# Reading a minibinder's interface with the TonB C-terminal domain

The binder covers a stretch of the bacterial TonB C-terminal domain that includes an exposed strand edge, neighbouring side chains and a long N-terminal loop. In the starting design, the fourth strand of this 70-residue minibinder pairs with that edge through backbone hydrogen bonds, while its first helix lies alongside.

Target sequence: MTPASASAGYLKNPAPEYPSLAMRRGWEGTVLLRVHVLASGKPGDIQIQKSSGRDQLDDAALAAVKRWSFVPAKQGDVAQDGWVSVPIDFKIK

Starting binder: QRPRRLSPRAFRRNARRLAREFGLRVVRVRDDYLLARDADGQPYVFQRRDPVIVGFALESDDFERLLARQ

Modelled complex:
């Protein structure tokens, strides 16, 4: 059984935009997302497994990851639904 | 007004911190990515994507391809 993952670096998975308010306020943090990866490789539901503590950062991460491509979980060579965790660290320094 | 780029040194420091935070064993560190494994051997990468670091699980083939790079 091969777990779901995000695509290799050959796919363009755009990074989240740093929200302007968060940048001005110097807010940083890590958002841990839990992504339902469909057998097709498209993301389904995306849940915040652990908030960064700032809604603006959490929302930016969600908006970006909704557009990402994933490699589905597989049983042998057969694609199936699965979940993958995606940490995103917002850092100004 | 603040710099929007992570220096390679800042990236390496922060990626190591993230790997430690998530209980991952670091396998390789470079200026723009860090490779790691969890306790079950699942490969992960953290990539510099200024001004953020993004992490995700990798397929074994992709991980091995990255390891083969010098």
């Amino acid at each position: 059984m091969t777990p779901a993952s995000a695509s290799a670096g050959y796919l363009k998975n755009p990074a989240p935009e740093y929200p302007s308010l968060a940048m001005r306020r110097g807010w940083e943090g890590t958002v841990l997302l839990r992504v339902h990866v469909l057998a097709s490789g498209k993301p389904g539901d995306i849940q915040i497994q652990k908030s960064s503590g700032r809604d603006q950062l959490d929302d930016a991460a969600l908006a970006a990851v909704k557009r990402w491509s994933f490699v589905p979980a597989k049983q042998g060579d057969v694609a199936q639904d699965g979940w993958v965790s995606v940490p995103i660290d917002f850092k100004i320094k | 007004q603040r710099p929007r780029r992570l220096s390679p040194r800042a990236f390496r420091r922060n990626a190591r911190r993230l790997a430690r935070e998530f209980g991952l064993r670091v396998v390789r560190v470079r200026d723009d990515y860090l490779l790691a494994r969890d306790a079950d051997g699942q490969p992960y990468v953290f990539q510099r994507r200024d001004p953020v670091i993004v992490g995700f699980a990798l397929e074994s083939d992709d991980f091995e391809r990255l390891l083969a790079r010098q």

All structures and binding effects described here are computed, with none measured. Each variant carries mutations in the binder and is compared with the parent sequence, the best design up to that point.

## Arginine in place of Pro3, leucine in place of Gln47

Problem: What follows from this pair of mutations, in the opening loop and third strand?

Solution: Computed binding is about unchanged, and the parent sequence stays. Position 3 makes no steady contact either way. Gln47 only grazes the target's Gly9, whereas leucine rests against its Tyr10, as the binder's Phe56 now does too. Added contact need not bring a gain.

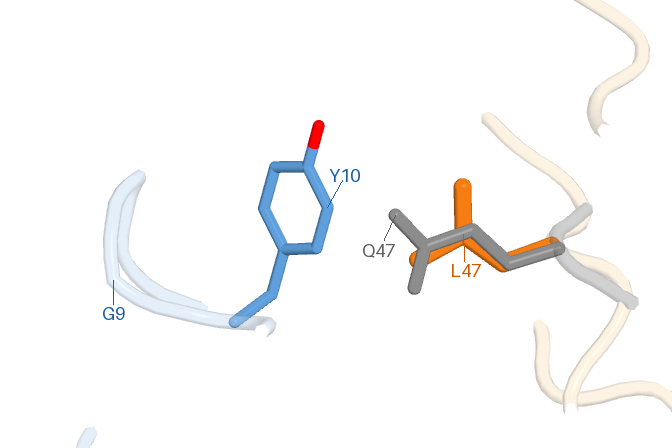
Leucine in place of Gln47 near the target's Gly9 and Tyr10, with the old side chain gray, the new one orange and target residues blue. These views use one predicted model apiece and draw its polar contacts as dashes; the description keeps to bonds found in a majority of the models.

## Histidine in place of Val52, leucine in place of Glu59

Problem: How does the binder respond to mutations in its pairing strand and the following loop?

Solution: The pair is predicted to destabilize the complex and is dropped. Val52 lies against the target's Phe90, and Glu59 against its Val71. Polar histidine may suit an aromatic neighbour less well here, but the variant has no reliable pose, and neither mutation is tested alone.

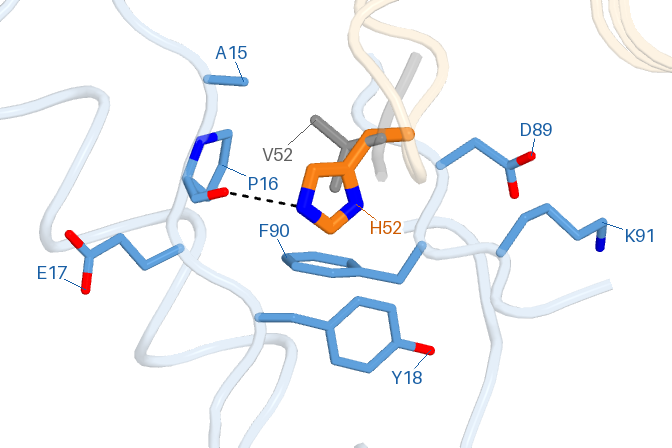
Histidine in place of Val52, near the target's Pro16, Tyr18 and Phe90.

## Proline in place of Ala57

Problem: What does proline do at the end of the pairing strand?

Solution: Computed binding goes up, and this variant becomes the parent sequence. Proline keeps alanine's contact with the target's Ser5 and backbone hydrogen bond with Ala6, and also reaches Val84. The binder's Phe56 gains contact with the target's Trp68. The ring probably adds nonpolar surface while steadying the backbone.

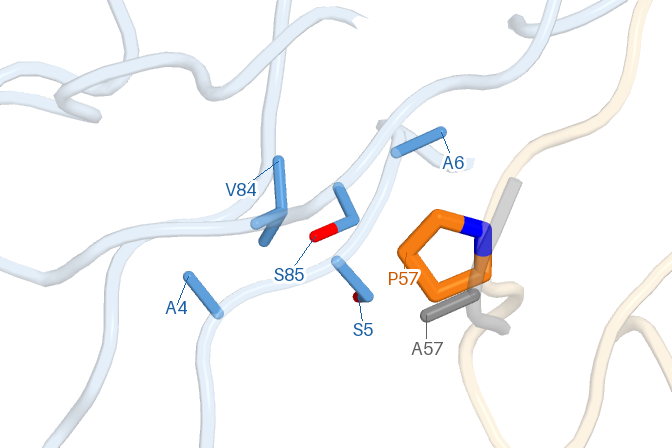
Proline in place of Ala57, beside the target's Ser5, Ala6 and Val84.

## Leucine in place of Gln1, tyrosine in place of Pro3

Problem: Do more hydrophobic side chains at the binder's N-terminus matter?

Solution: Predicted binding holds level, so the parent sequence stands. In its model, Gln1 brushes the target's Met23 and Pro3 rests on it. Neither replacement has a steady partner, while the binder's Val54 gains the target's Ala15. The tip seems to contribute little.

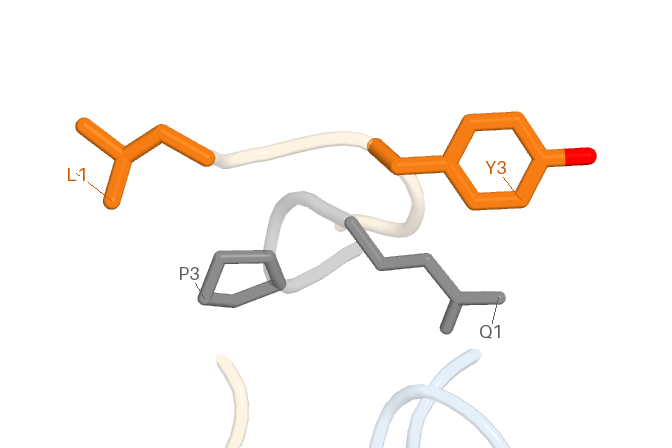
Leucine in place of Gln1 and tyrosine in place of Pro3, with the old binder laid onto the new pose and no target residue close enough to draw.

## Asparagine in place of Phe46

Problem: What happens when this third-strand ring becomes a small amide?

Solution: Computed binding drops sharply, and the variant is discarded. Phe46 sits against the target's Pro87, a pairing that suits a flat nonpolar ring. Asparagine probably cannot supply that surface, although no trustworthy pose emerges to show its contacts.

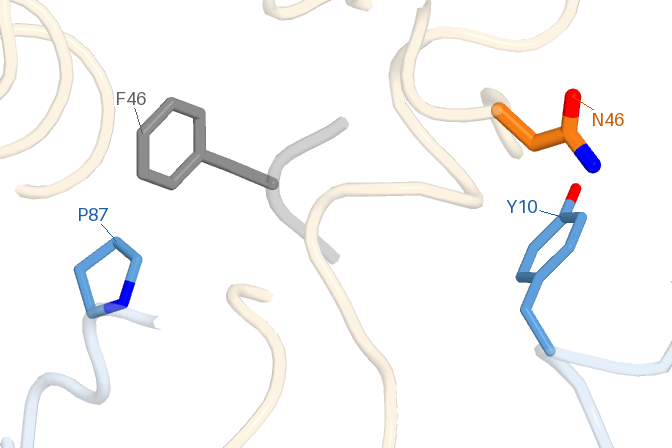
Asparagine in place of Phe46, laid onto the earlier design's pose near the target's Tyr10 and Pro87.

## Glutamine in place of Leu18, leucine in place of Val54

Problem: How do these mutations in the first helix and pairing strand fare together?

Solution: They are predicted to destabilize the complex, and neither is kept. Leu18 touches the target's Thr30 and Asp89, and Val54 its Trp68. Glutamine adds polarity, while leucine is larger than valine and favors strands less. Either could be responsible, and the variant's pose is uncertain.

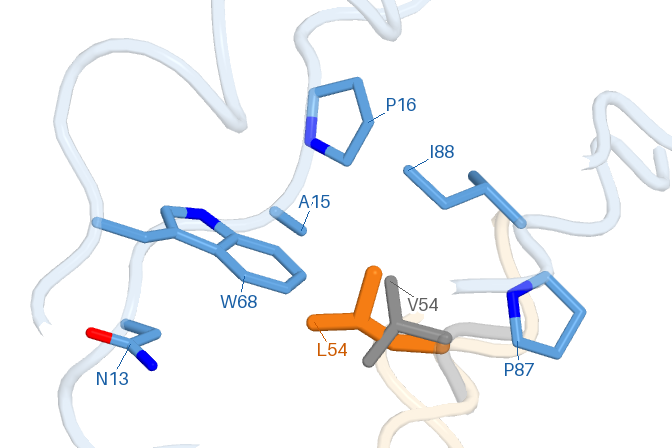
Leucine in place of Val54, near the target's Ala15, Trp68 and Ile88.

## Isoleucine in place of Pro57

Problem: What does a branched hydrophobic side chain do at this strand end?

Solution: Computed binding goes down, so proline stays. Proline contacts the target's Ser5, Ala6 and Val84, whereas isoleucine gives no dependable pose. Since proline outperforms both alanine and isoleucine, its compact shape or rigidity probably matters more than hydrophobic bulk.

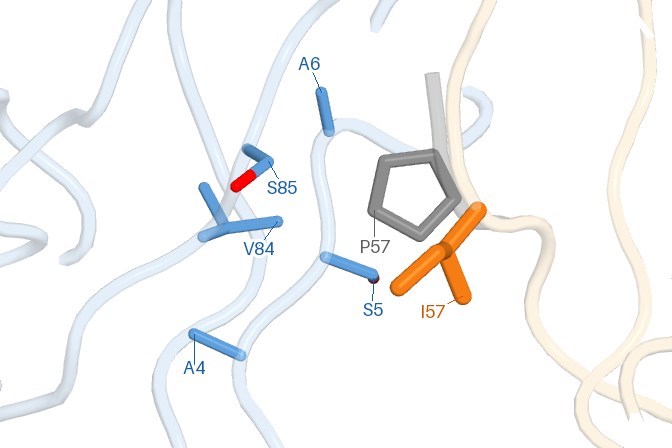
Isoleucine in place of Pro57, near the target's Ser5, Ala6 and Val84.

## Isoleucine in place of Leu18, glutamate in place of Asp62

Problem: What comes of a conservative mutation in each helix?

Solution: Together they are predicted to stabilize the complex greatly, and both enter the parent sequence. Ile18 keeps leucine's contact with the target's Asp89 but gives up Thr30. Asp62 merely rests on the target's Ala8, while the longer glutamate touches Ser7 and Ala8, hydrogen-bonding to the former and to the latter's backbone.

Elsewhere, the binder's Asn14 and Gln47 gain hydrogen bonds to the target's Lys91 and Ala8 backbone, respectively, and its Gln42 meets the target's Pro3. Glutamate's reach is a plausible explanation, but the credit belongs to the pair.

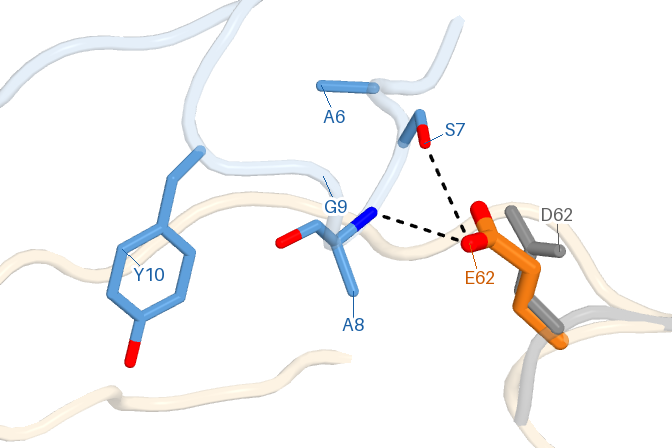
Glutamate in place of Asp62, beside the target's Ser7 and Ala8.

## Leucine in place of Pro51

Problem: How does leucine behave in the loop leading into the pairing strand?

Solution: Computed binding rises greatly, and the mutation is carried forward. Like proline, leucine touches the target's Tyr18 and makes a backbone hydrogen bond with Lys91, but it also reaches Met23. Covering more of this hydrophobic patch apparently outweighs the loss of hydrogen bonds from the binder's Glu59 and Glu62 to the target's Ala6 and Ser7, respectively.

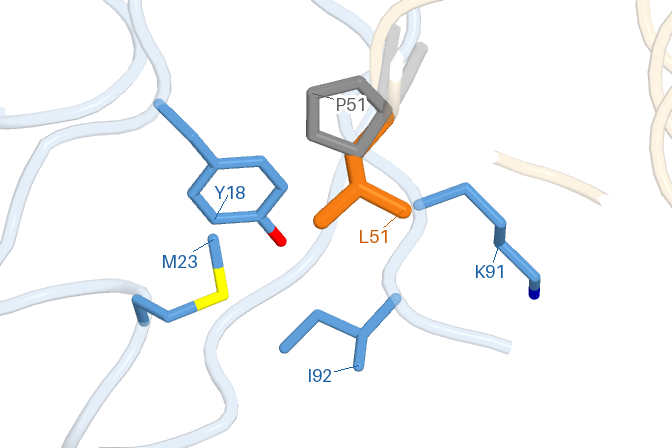
Leucine in place of Pro51, beside the target's Tyr18, Met23 and Lys91.

## Glutamate in place of Phe22

Problem: What happens when this ring on the first helix becomes an acid?

Solution: The prediction barely moves, and the parent sequence is retained. Phe22 covers the target's Thr30, Leu32 and Pro87, while glutamate touches only Leu32. The binder's Ile18 now reaches Pro87, and its Glu62 regains the bond to the target's Ser7, which may compensate.

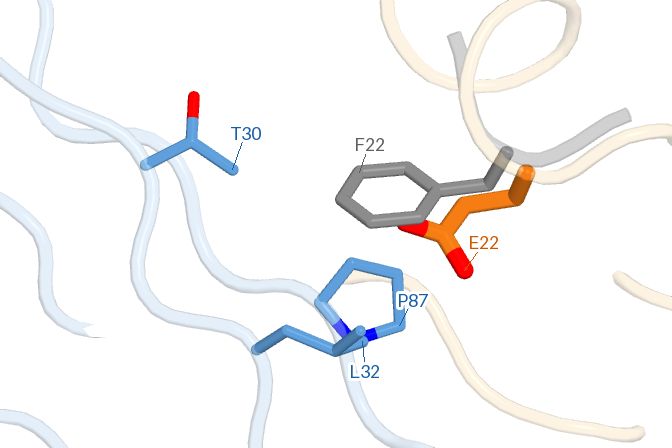
Glutamate in place of Phe22, near the target's Thr30, Leu32 and Pro87.

## Isoleucine in place of Gln42

Problem: Does polarity matter at this third-strand position?

Solution: Computed binding stays much the same, and glutamine remains. Both side chains lie against the target's Pro3, near its N-terminus, a probably peripheral contact that accepts either chemistry.

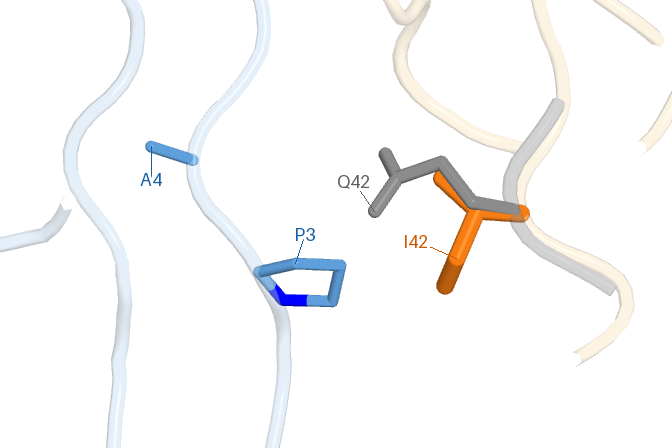
Isoleucine in place of Gln42, near the target's Pro3 and Ala4.

## Leucine in place of Arg49

Problem: What follows from exchanging a charged third-strand residue for a hydrophobic one?

Solution: The mutation is predicted to destabilize the complex severely and is rejected. Arginine lies along the target's Tyr10 and Ala15 and hydrogen-bonds to the backbone of Asn13. Leucine keeps only Ala15, and the binder's Gln47 loses its bond to the target's Ala8. New contacts with the target's Ile88 and Lys93 do not compensate. This loop appears to need arginine's length and polar tip.

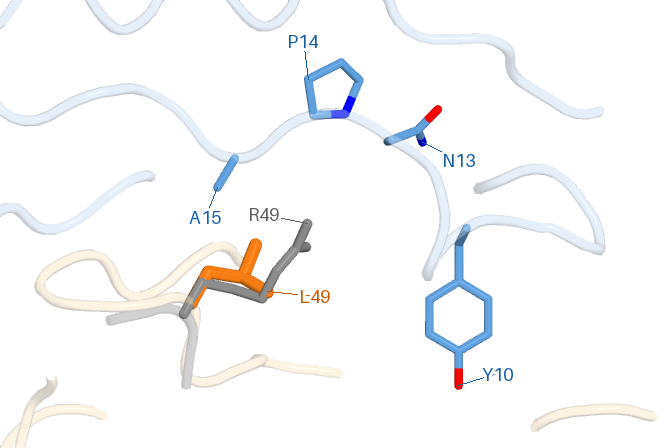
Leucine in place of Arg49, near the target's Tyr10, Asn13 and Ala15.

## Lysine in place of Pro3, tryptophan in place of Leu6

Problem: How does the opening loop take a new charge and a large ring?

Solution: Computed binding falls steeply, so both are dropped. Position 3 has no steady partner before or after. Leu6 rests on the target's Lys91, but tryptophan finds no lasting contact, and contacts with the target's Pro3, Ala8 and Pro16 are lost elsewhere. Earlier variants tolerate mutations at position 3, making tryptophan the likelier cause, though it is not isolated.

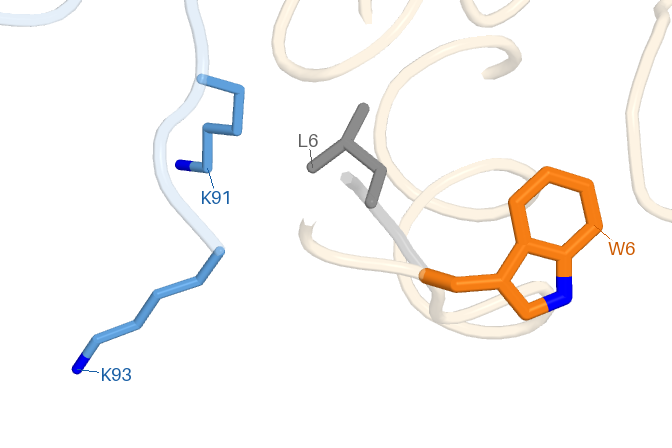
Tryptophan in place of Leu6, near the target's Lys91 and Lys93.

## Tyrosine in place of Leu6

Problem: What does tyrosine alone do at this loop position?

Solution: It is predicted to destabilize the complex strongly, and leucine stays. Tyrosine keeps the contact with the target's Lys91 and adds a hydrogen bond to Asp89. The binder's Arg17 even moves away from the like-charged Lys91, although its Val52 loses the target's Pro16. These contacts do not explain so large a loss; both aromatic replacements may simply fit the loop poorly.

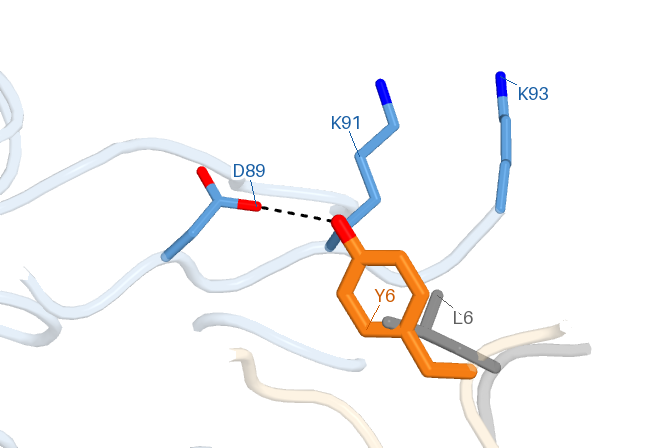
Tyrosine in place of Leu6, near the target's Asp89 and Lys91.

## Tyrosine in place of Phe46

Problem: How much difference does a hydroxyl on this ring make?

Solution: Computed binding goes down a long way, and the variant is set aside. The ring still meets the target's Pro87, and the binder's Glu21 gains a salt bridge with the target's Lys50, so the contacts leave the loss unexplained. Taken with asparagine, the result suggests that this position tolerates polar groups badly.

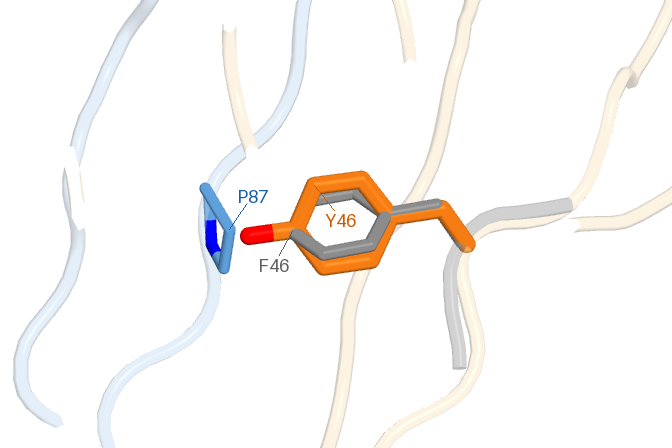
Tyrosine in place of Phe46, against the target's Pro87.

## Asparagine in place of Tyr44

Problem: What does a smaller side chain do at this point in the third strand?

Solution: A large destabilization is predicted, so tyrosine is kept. Tyr44 only skims the target's Ser85. Asparagine hydrogen-bonds to the target's Gln49, but the pose shifts, and the binder's Gln47, Arg49 and Val54 lose contacts with the target's Ala8, Tyr10 and Ala15, respectively. Tyrosine may support the binder's shape or orientation despite touching so little.

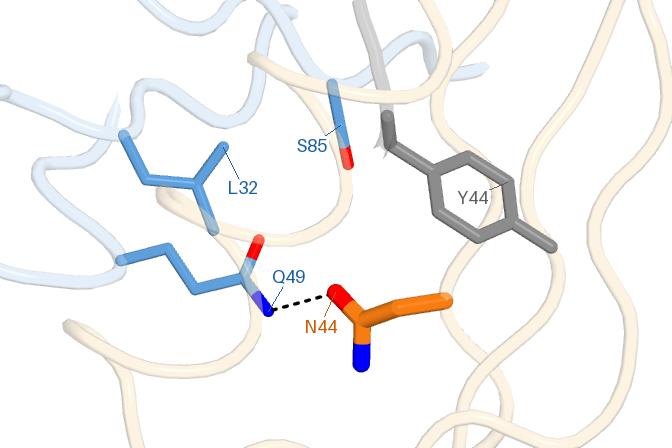
Asparagine in place of Tyr44, with the old binder laid onto the new pose, near the target's Leu32, Gln49 and Ser85.

## Glycine in place of Leu58

Problem: What happens without this side chain just beyond the pairing strand?

Solution: Computed binding is essentially level, and the parent sequence stands. Leucine rests on the target's Ala8, while glycine only brushes Ser5 and Ser7. Other contacts with the target's N-terminal loop fade, but the binder's Tyr44 engages the target's Ser85 and Pro87, and its Pro57 reaches Val86. The rearrangements may cancel out.

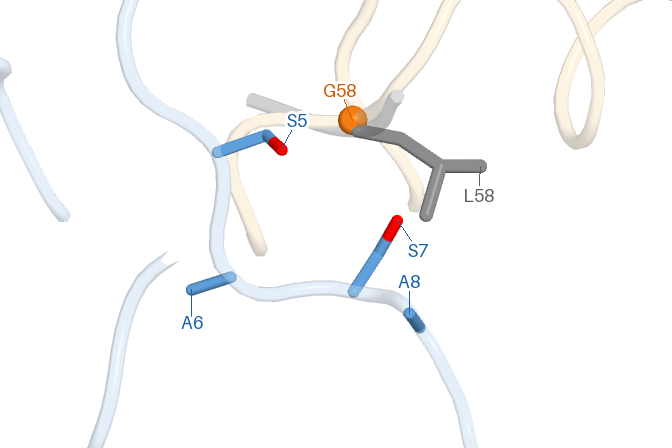
Glycine in place of Leu58, near the target's Ser5, Ser7 and Ala8.

## Glycine in place of Phe56

Problem: What happens without this side chain within the pairing strand?

Solution: The mutation is predicted to destabilize the complex and is not kept. Phe56 nestles among the target's Ala6, Ser7, Ala8, Asn13 and Trp68, whereas glycine just grazes Ser85 and Pro87. Binder contacts regroup around the target's Tyr10, but probably cannot make up for the empty space and a floppier strand.

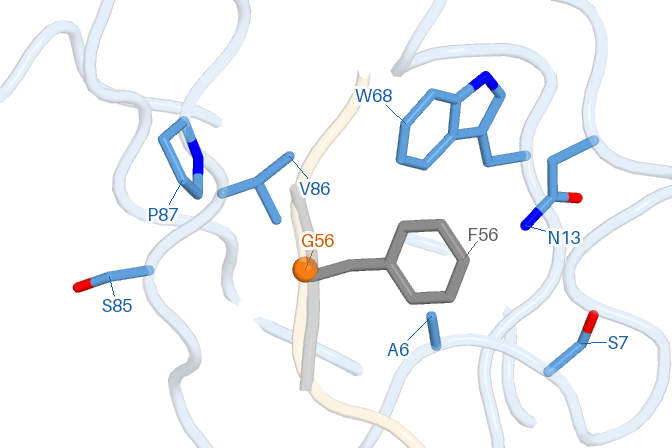
Glycine in place of Phe56, near the target's Ala6, Asn13, Trp68 and Pro87.

## The resulting design

The best design carries isoleucine in place of Leu18, leucine in place of Pro51, proline in place of Ala57 and glutamate in place of Asp62. Its computed binding is far above that of the start, and its interface is predicted with confidence.

Final binder: QRPRRLSPRAFRRNARRIAREFGLRVVRVRDDYLLARDADGQPYVFQRRDLVIVGFPLESDEFERLLARQ

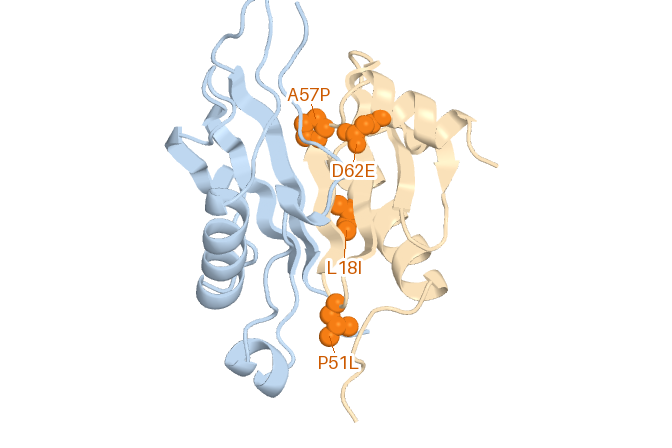
The final complex, with the target pale blue, the binder pale orange and side chains that differ from the start as orange spheres.

## What this target wants from a binder

The predictions favor a strand whose backbone pairs with the target's Lys91, Asp89, Pro87 and Ala6, through binder positions 51, 53, 55 and 57. Along it, they favor leucine at 51 for the target's Tyr18 and Met23, a large ring at 56 beside its Trp68, and proline at 57 by its Val84. The valines at 52 and 54 are worth retaining, though neither is tested alone.

Around that strand, the models prefer phenylalanine at 46 against the target's Pro87 and leucine at 6 against its Lys91. The target's N-terminal loop appears to suit long polar side chains that reach its backbone: arginine at 49, and glutamate at 62, whose benefit is seen only together with isoleucine at 18.

The predictions argue against polar groups at 46, aromatic rings at 6, isoleucine at 57, and smaller replacements at 44, 49 or 56. Binder positions 1, 3, 22, 42, 47 and 58 look more forgiving for the mutations tried. A new hydrogen bond alone is no assurance of better predicted binding.